Scientist: How can a small helical protein grip a surface where greasy side chains lie among charged ones? The target is a Fibrobacter protein of unknown function, or possibly one domain of it.

Target sequence: MTKPAPKTNKPKRAYYNEMPVETIKIIHAIVKREELPREAAYDIGTAVKYQCRAGLKPDNDWKDDIRKAENYLHHARTGEWMKE

Starting binder: MKSKLDQKVDRAAEEAKAALSKYKNPDPEYIELLIKSLKEFIKVLIELLGMSPEEIIEILKELIRLIKNN

In silico complex, binder last:
Amino acid sequence: MTKPAPKTNKPKRAYYNEMPVETIKIIHAIVKREELPREAAYDIGTAVKYQCRAGLKPDNDWKDDIRKAENYLHHARTGEWMKE
Amino acid sequence: MKSKLDQKVDRAAEEAKAALSKYKNPDPEYIELLIKSLKEFIKVLIELLGMSPEEIIEILKELIRLIKNN
């Protein structure tokens, strides 16, 4: 008995599959600018994700998500983390 | 006296606050922390990307809509 798992279309990028399409559009509008370093693009996208997550769930630790977003944005600007 | 960067950031942050006021917000502390985070986002848009005020305000309104409606 062969189990050809339906690996085609396996969501290897579940991170993007769980984001609202509008969030992806904002990230794409920012990160496709050619003057943006790739590390900064990742930082900005991650910060937007945390900002959106903080607003989605009433029982989420929204303070932690907002502080994570702030730290990633700081890193994008400076190359350094704010961490205590 | 504020720098020109700080003035642009504060102005865009005021537009973000105005956009947030359209939504039910759970907590004054949430608003303050979110605005602080958005100020860092605005600095990124200005310093790394050179965005105009119009681009920044448009992106902020879309981001706030996603934060509050998703």
């Amino acid at each position: 008995m062969t189990k050809p798992a339906p690996k085609t279309n396996k969501p290897k990028r579940a991170y993007y599959n769980e984001m609202p399409v509008e969030t992806i559009k904002i990230i794409h509008a920012i990160v496709k600018r050619e003057e943006l370093p790739r590390e900064a693009a990742y930082d900005i996208g991650t910060a937007v994700k945390y900002q959106c997550r903080a607003g989605l769930k009433p029982d989420n630790d929204w303070k932690d998500d907002i502080r994570k977003a702030e730290n990633y944005l700081h890193h994008a600007r400076t190359g350094e983390w704010m961490k205590e | 006296m504020k720098s020109k960067l700080d003035q642009k950031v504060d102005r865009a942050a005021e537009e973000a606050k105005a956009a947030l006021s359209k939504y039910k917000n759970p907590d004054p502390e949430y608003i303050e922390l979110l605005i602080k985070s958005l100020k860092e986002f605005i600095k990124v848009l200005i310093e790394l990307l050179g965005m105009s005020p119009e681009e920044i305000i448009e992106i902020l309104k879309e981001l706030i809509r996603l934060i509050k409606n998703n």

Colleague: It has to cover the nonpolar patches without stranding charges away from water. All the structures and effects here come from computation, not experiment.

Scientist: Take isoleucine in place of the binder's Arg65, which has no steady target contact. Does it favour binding or disfavour it?

Colleague: Neither, the predictions suggest. Isoleucine finds no steady partner either, so we keep the starting design.

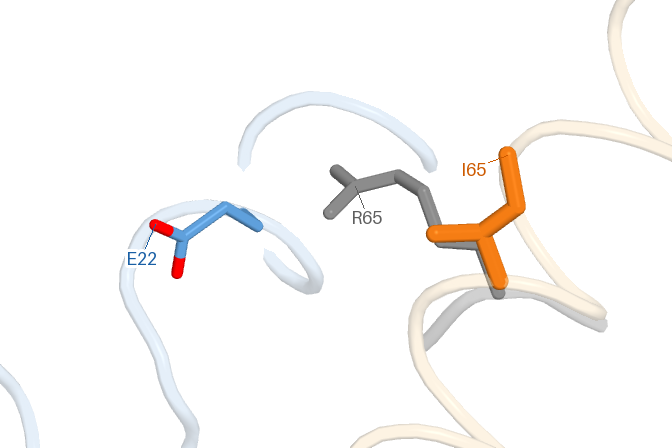
Isoleucine in place of Arg65 near target Glu22, with the old side chain gray, the new one orange and target residues blue. These views use one predicted model apiece and draw its polar contacts as dashes; the text goes by what most predictions agree on, which may be fewer bonds.

Scientist: Binder Lys43 lies against target Arg77, despite their like charges. Is aspartate there harmful or helpful?

Colleague: Predicted to be harmful, and no reliable bound structure emerges. Perhaps lysine's long chain offers packing that short aspartate cannot.

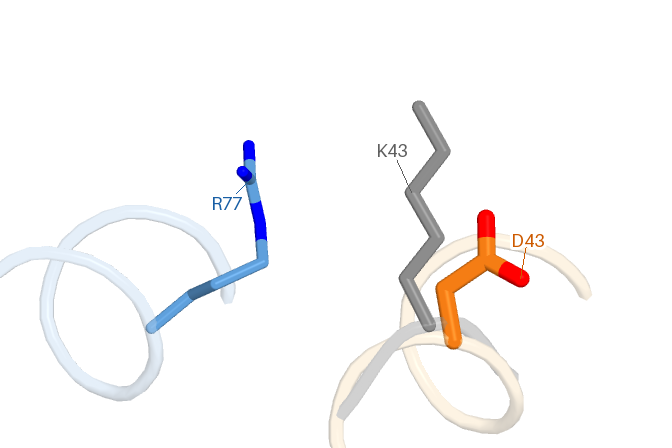
Aspartate in place of Lys43, beside target Arg77.

Scientist: Consider phenylalanine in place of Leu34, alanine in place of Glu40 and aspartate in place of Phe41. Leu34 grazes target Ile66, Glu40 pairs with target Arg77, and Phe41 touches target Ile30 and Leu73. Is this candidate predicted to bind more strongly?

Colleague: No, far more weakly, with no dependable placement. Losing both a salt bridge and nonpolar packing could explain it, but no single mutation can be blamed.

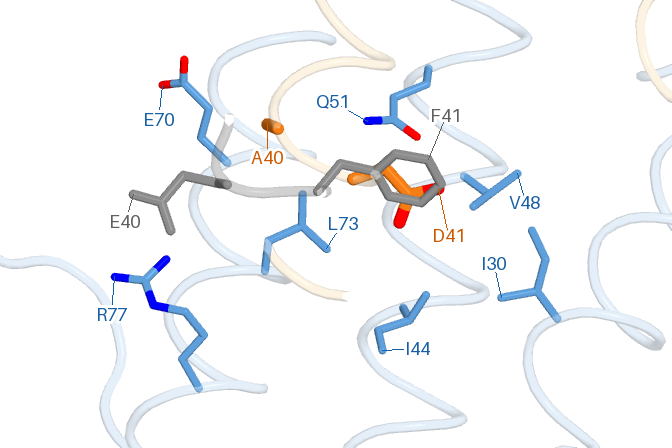
Aspartate in place of Phe41 and alanine in place of Glu40, with target Ile30, Leu73 and Arg77.

Scientist: Binder Glu47 also forms a salt bridge with target Arg77. Does arginine in its place leave affinity intact?

Colleague: No, predicted affinity drops and the binding arrangement becomes uncertain. An attraction presumably turns into a repulsion.

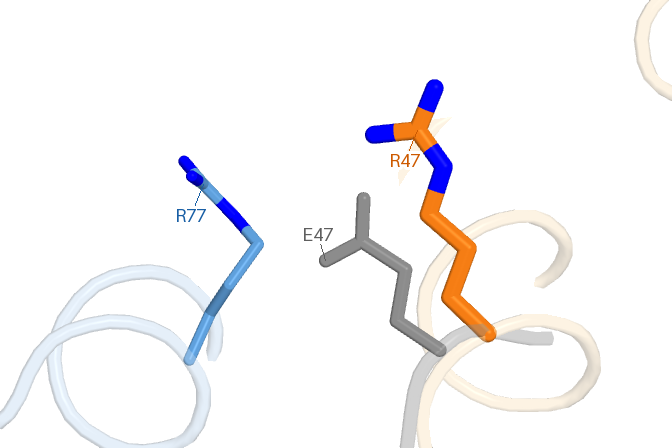
Arginine in place of Glu47, beside target Arg77.

Scientist: How does leucine alone in place of Phe41, the ring against target Ile30 and Leu73, compare with the starting design?

Colleague: It is modelled to bind more tightly and becomes the current lead. Leucine touches target Val48 and Leu73, and binder Ser37 gains a backbone hydrogen bond to target Gln51. The smaller side chain may let the helix settle better.

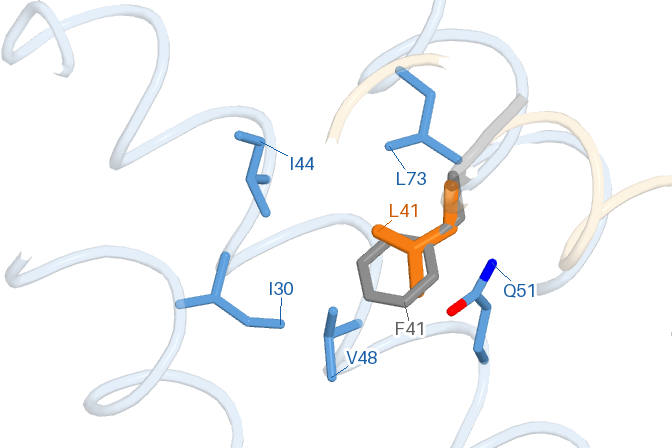
Leucine in place of Phe41, among target Ile30, Val48, Gln51 and Leu73.

Scientist: Binder Asp27 brushes target Trp62, and binder Ile59 rests on target Ile30. Do asparagine in place of Asp27 and proline in place of Ile59 favour binding?

Colleague: They make little predicted difference, so the lead stands. Both contacts persist, although proline generally strains a helix.

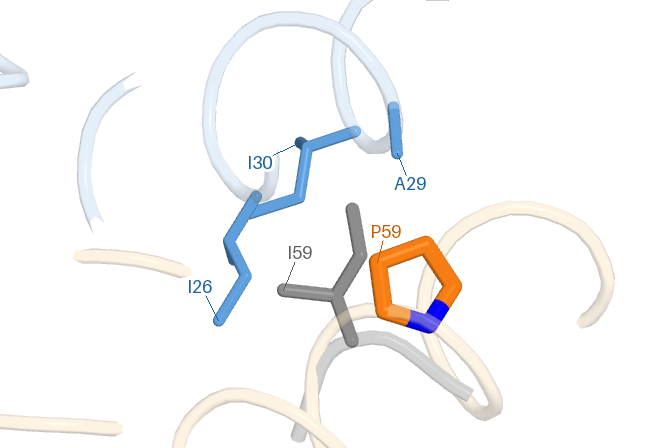
Proline in place of Ile59, near target Ile26, Ala29 and Ile30.

Scientist: Are alanine in place of Val44 and valine in place of Leu66 harmful or helpful? Val44 touches target Ile44, Leu73 and Arg77, while Leu66 touches target Glu22, Thr23 and Ile26.

Colleague: Helpful, by prediction, and both enter the lead. Alanine keeps only target Arg77, while valine meets target Glu22 and Cys52. Less bulk may allow a closer fit, though the pair's effects are entangled.

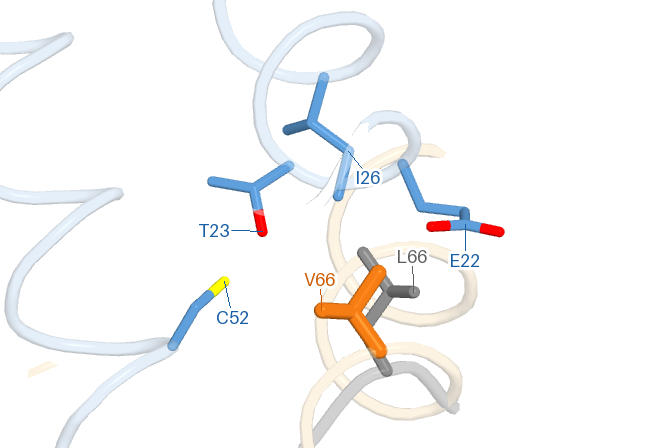
Valine in place of Leu66, with target Glu22, Thr23, Ile26 and Cys52.

Scientist: With arginine in place of Asp27, the loop residue skimming target Trp62, is stronger binding expected?

Colleague: No, weaker. Arginine does lie against that tryptophan, so the contacts don't explain the loss.

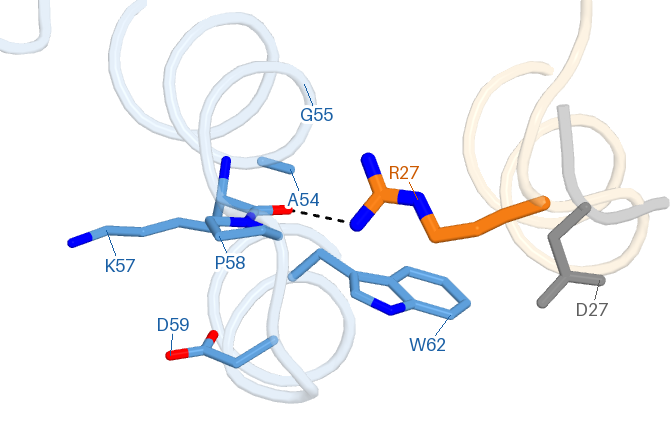
Arginine in place of Asp27, near target Lys57, Asp59 and Trp62.

Scientist: Binder Leu63 now touches only target Cys52. Does methionine there leave affinity unchanged?

Colleague: No, predicted affinity rises, making this the current lead. Methionine reaches target Ile26, Val48, Gln51 and Cys52. Its long, flexible chain probably fills space that branched leucine leaves empty.

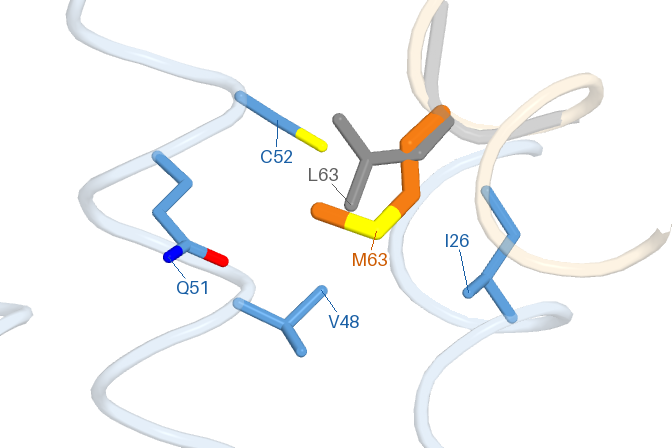
Methionine in place of Leu63, among target Ile26, Val48, Gln51 and Cys52.

Scientist: Binder Tyr30 sits on target Gly55 and Trp62. How does phenylalanine in its place compare?

Colleague: It is predicted to bind much as the lead does and isn't adopted. The ring keeps both contacts and adds target Ala54, so the hydroxyl seems dispensable.

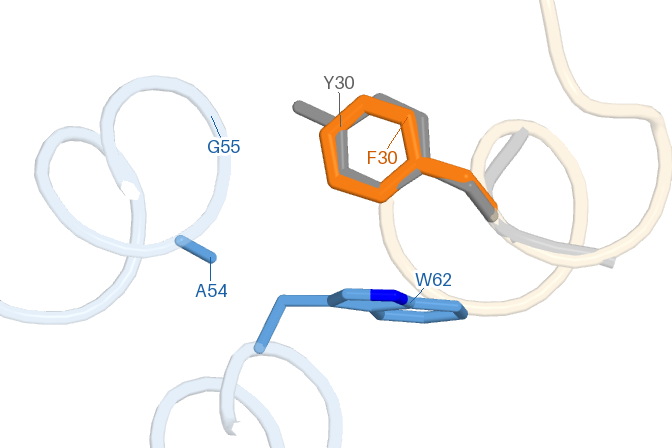
Phenylalanine in place of Tyr30, with target Ala54, Gly55 and Trp62.

Scientist: Does alanine in place of Arg65, still without a steady partner, favour binding or disfavour it?

Colleague: Neither, as modelled. Like isoleucine, it makes no lasting contact, which suggests this position lies outside the interface.

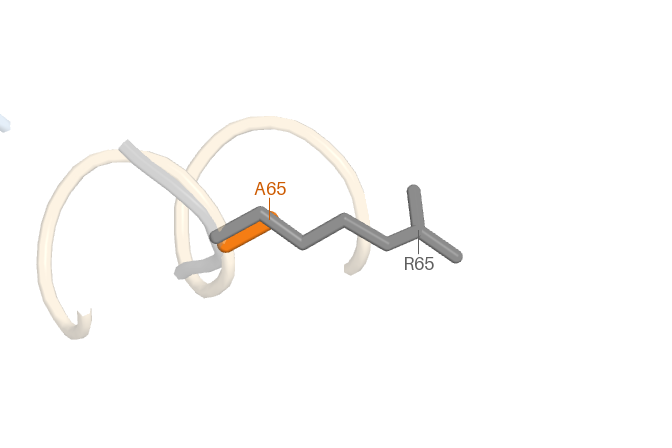
Alanine in place of Arg65, with no target residue close enough to draw.

Scientist: Is glutamate in place of Leu41, which touches target Val48 and Leu73, harmful or helpful?

Colleague: Neither, in the predictions, so leucine stays. Glutamate still touches target Leu73 and hydrogen-bonds to target Gln51, which may offset the cost of putting a charge here.

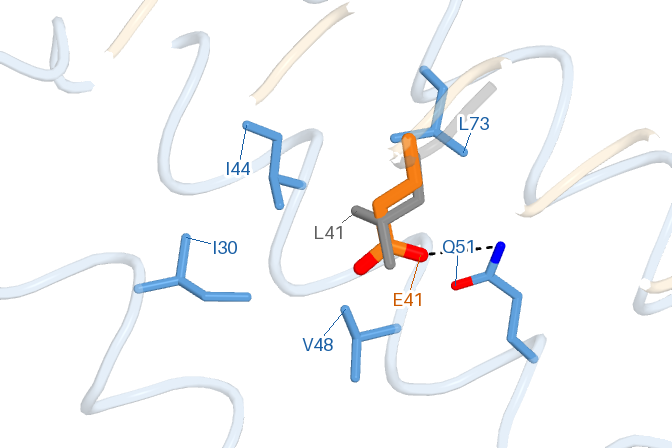
Glutamate in place of Leu41, with target Val48, Gln51 and Leu73.

Scientist: Binder Ser37 hydrogen-bonds to target Gln51 and touches target Glu70, and binder Ala44 touches target Arg77. Do alanine in place of Ser37 and phenylalanine in place of Ala44 strengthen predicted binding?

Colleague: No, they weaken it greatly. The serine's side-chain hydrogen bond disappears. Phenylalanine reaches target Ile44, Ala76 and Arg77, but binder Glu40 and Lys43 lose contacts. The missing bond, crowding or both could be responsible.

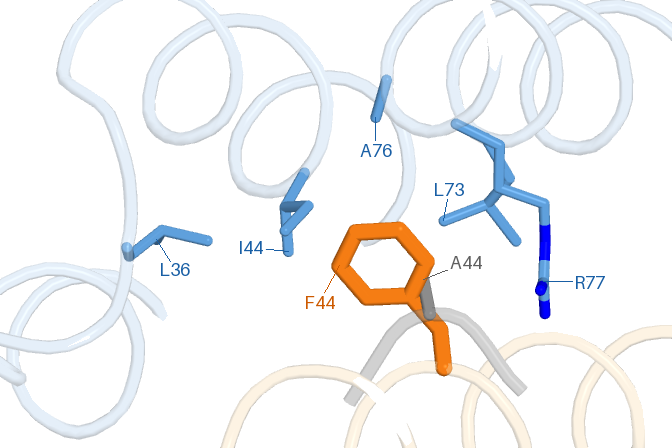
Phenylalanine in place of Ala44, among target Ile44, Ala76 and Arg77.

Scientist: Does restoring valine in place of Ala44, against target Arg77, leave affinity intact?

Colleague: Yes, predicted affinity holds, and alanine stays. Valine regains target Ile44 and Leu73, while binder Glu40 loses its salt bridge. This hints that the earlier paired gain owes more to binder Val66.

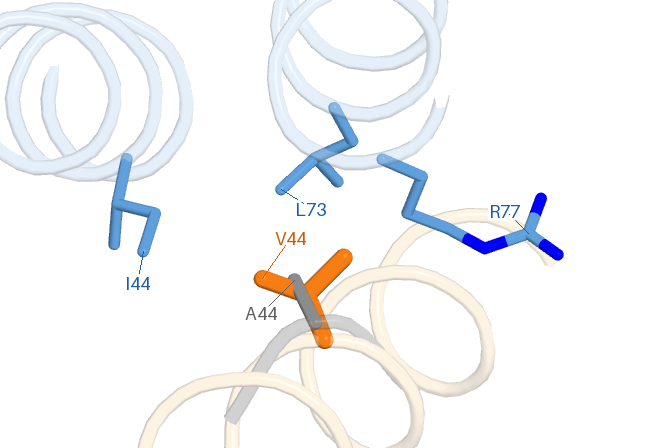
Valine in place of Ala44, with target Ile44, Leu73 and Arg77.

Scientist: How do tryptophan in place of Tyr30, isoleucine in place of Leu33 and aspartate in place of Lys43 compare with the lead? Tyr30 touches target Gly55 and Trp62, Leu33 target Trp62 and Lys63, and Lys43 target Arg77.

Colleague: Predicted binding is weaker. Both new nonpolar residues keep target Trp62, but aspartate hardly reaches target Arg77, and binder Glu40 loses its bridge to it. Aspartate is a suspect, given its result alone, though the others may contribute.

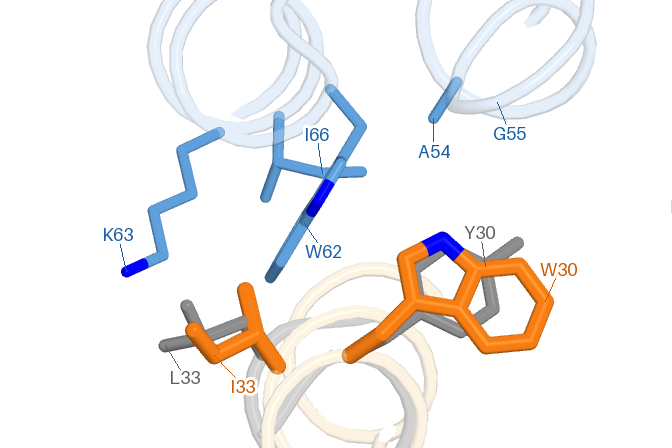
Isoleucine in place of Leu33 and tryptophan in place of Tyr30, near target Trp62, Lys63 and Ile66.

Scientist: Take lysine in place of Ala44, phenylalanine in place of Leu48 and lysine in place of Ile59. The old residues touch, respectively, target Arg77, target Leu36 and Ala76, and target Ile30. Is binding favoured or disfavoured?

Colleague: Strongly disfavoured in the modelling, which yields no trustworthy complex. Positive charges beside an arginine and a greasy patch, plus added bulk, are plausible causes that can't be separated.

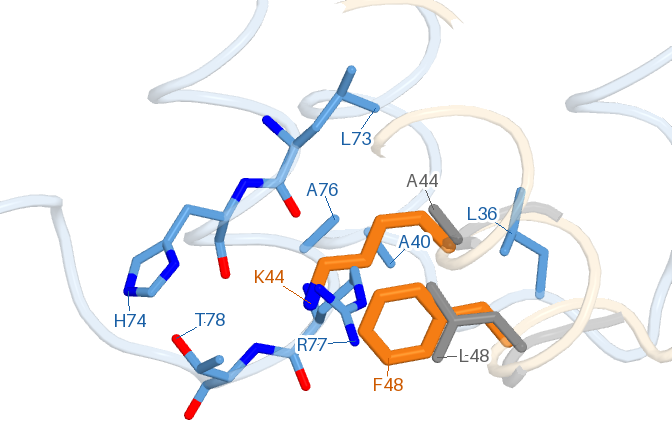
Phenylalanine in place of Leu48 and lysine in place of Ala44, laid onto the earlier design's pose near target Leu36, Ala76 and Arg77.

Scientist: Are phenylalanine in place of Tyr30, methionine in place of Leu34 and glutamine in place of Glu62 harmful or helpful? Tyr30 touches target Gly55 and Trp62, Leu34 grazes target Gln51 and Ile66, and Glu62 touches target Ile26.

Colleague: Predicted to be helpful, so all three join the lead. Phenylalanine keeps target Trp62, methionine settles against target Gln51 and Ile66, and glutamine keeps target Ile26. Binder Asn70 also hydrogen-bonds to the backbone of target Cys52. Since phenylalanine alone is neutral, fuller packing or the removed charge may matter more.

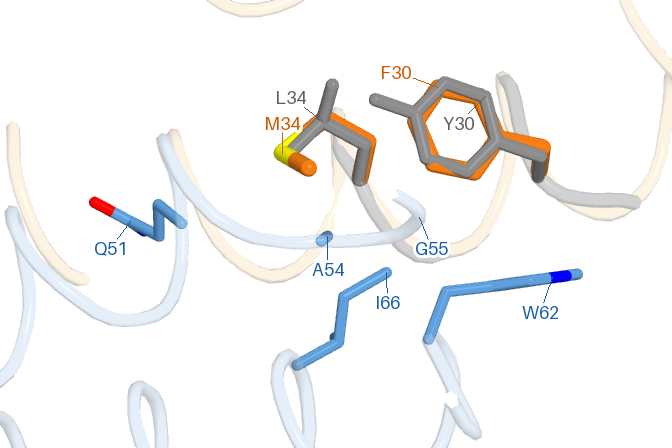
Phenylalanine in place of Tyr30 and methionine in place of Leu34, with target Gln51, Trp62 and Ile66.

Scientist: Binder Leu45 rests on target Ile30. Is the candidate with lysine there expected to bind more strongly?

Colleague: No, much more weakly, without a convincing bound structure. Burying a charge against isoleucine is probably costly.

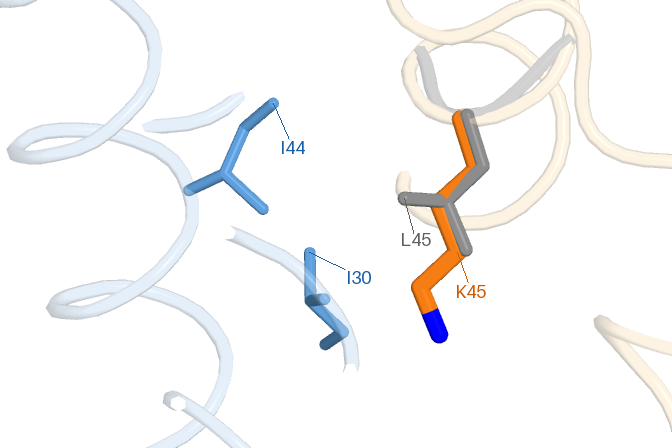
Lysine in place of Leu45, near target Ile30 and Ile44.

Scientist: Does asparagine in place of Leu33, which lies on target Trp62 and Lys63, leave affinity intact?

Colleague: No, computed affinity falls. Asparagine keeps only the tryptophan contact, and a short polar group likely covers this patch poorly.

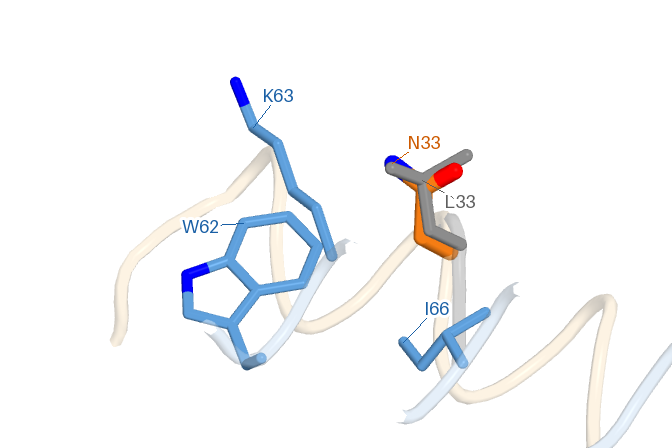
Asparagine in place of Leu33, with target Trp62, Lys63 and Ile66.

Scientist: Which design comes out best overall?

Colleague: The lead carrying Phe30, Met34, Leu41, Ala44, Gln62, Met63 and Val66. It has a confidently modelled interface and is predicted to bind far better than the start.

Its sequence: MKSKLDQKVDRAAEEAKAALSKYKNPDPEFIELMIKSLKELIKALIELLGMSPEEIIEILKQMIRVIKNN

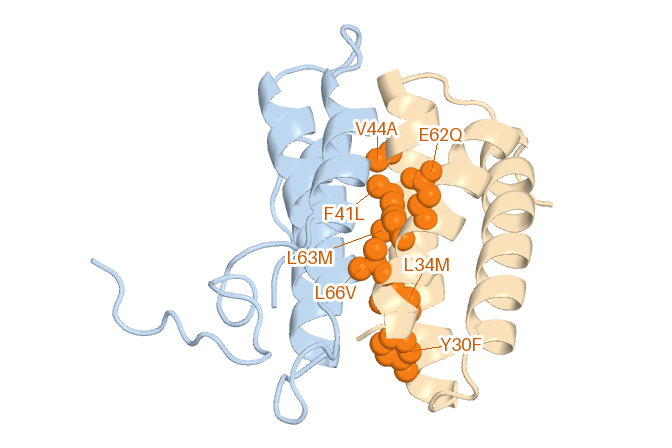
The final complex, with the target pale blue, the binder pale orange and side chains differing from the start as orange spheres.

Scientist: So what does this target want from a binder?

Colleague: The predictions favour well-fitted nonpolar side chains along the binder's second and third helices. Binder Leu45 covers target Ile30, Met63 reaches between target Ile26 and Cys52, and Leu33 and a ring at position 30 cover target Trp62. Binder position 41 suits leucine or glutamate over phenylalanine, and position 44 accepts alanine or valine. Met34 and Val66 are supported only in combination with other mutations.

Around that core, they favour keeping binder Glu47, and probably Glu40, paired with target Arg77, and binder Ser37 bonded to target Gln51. They argue against lysine at binder position 45, arginine at 27 or 47, aspartate at 43, asparagine at 33 and, less certainly, large side chains at 44.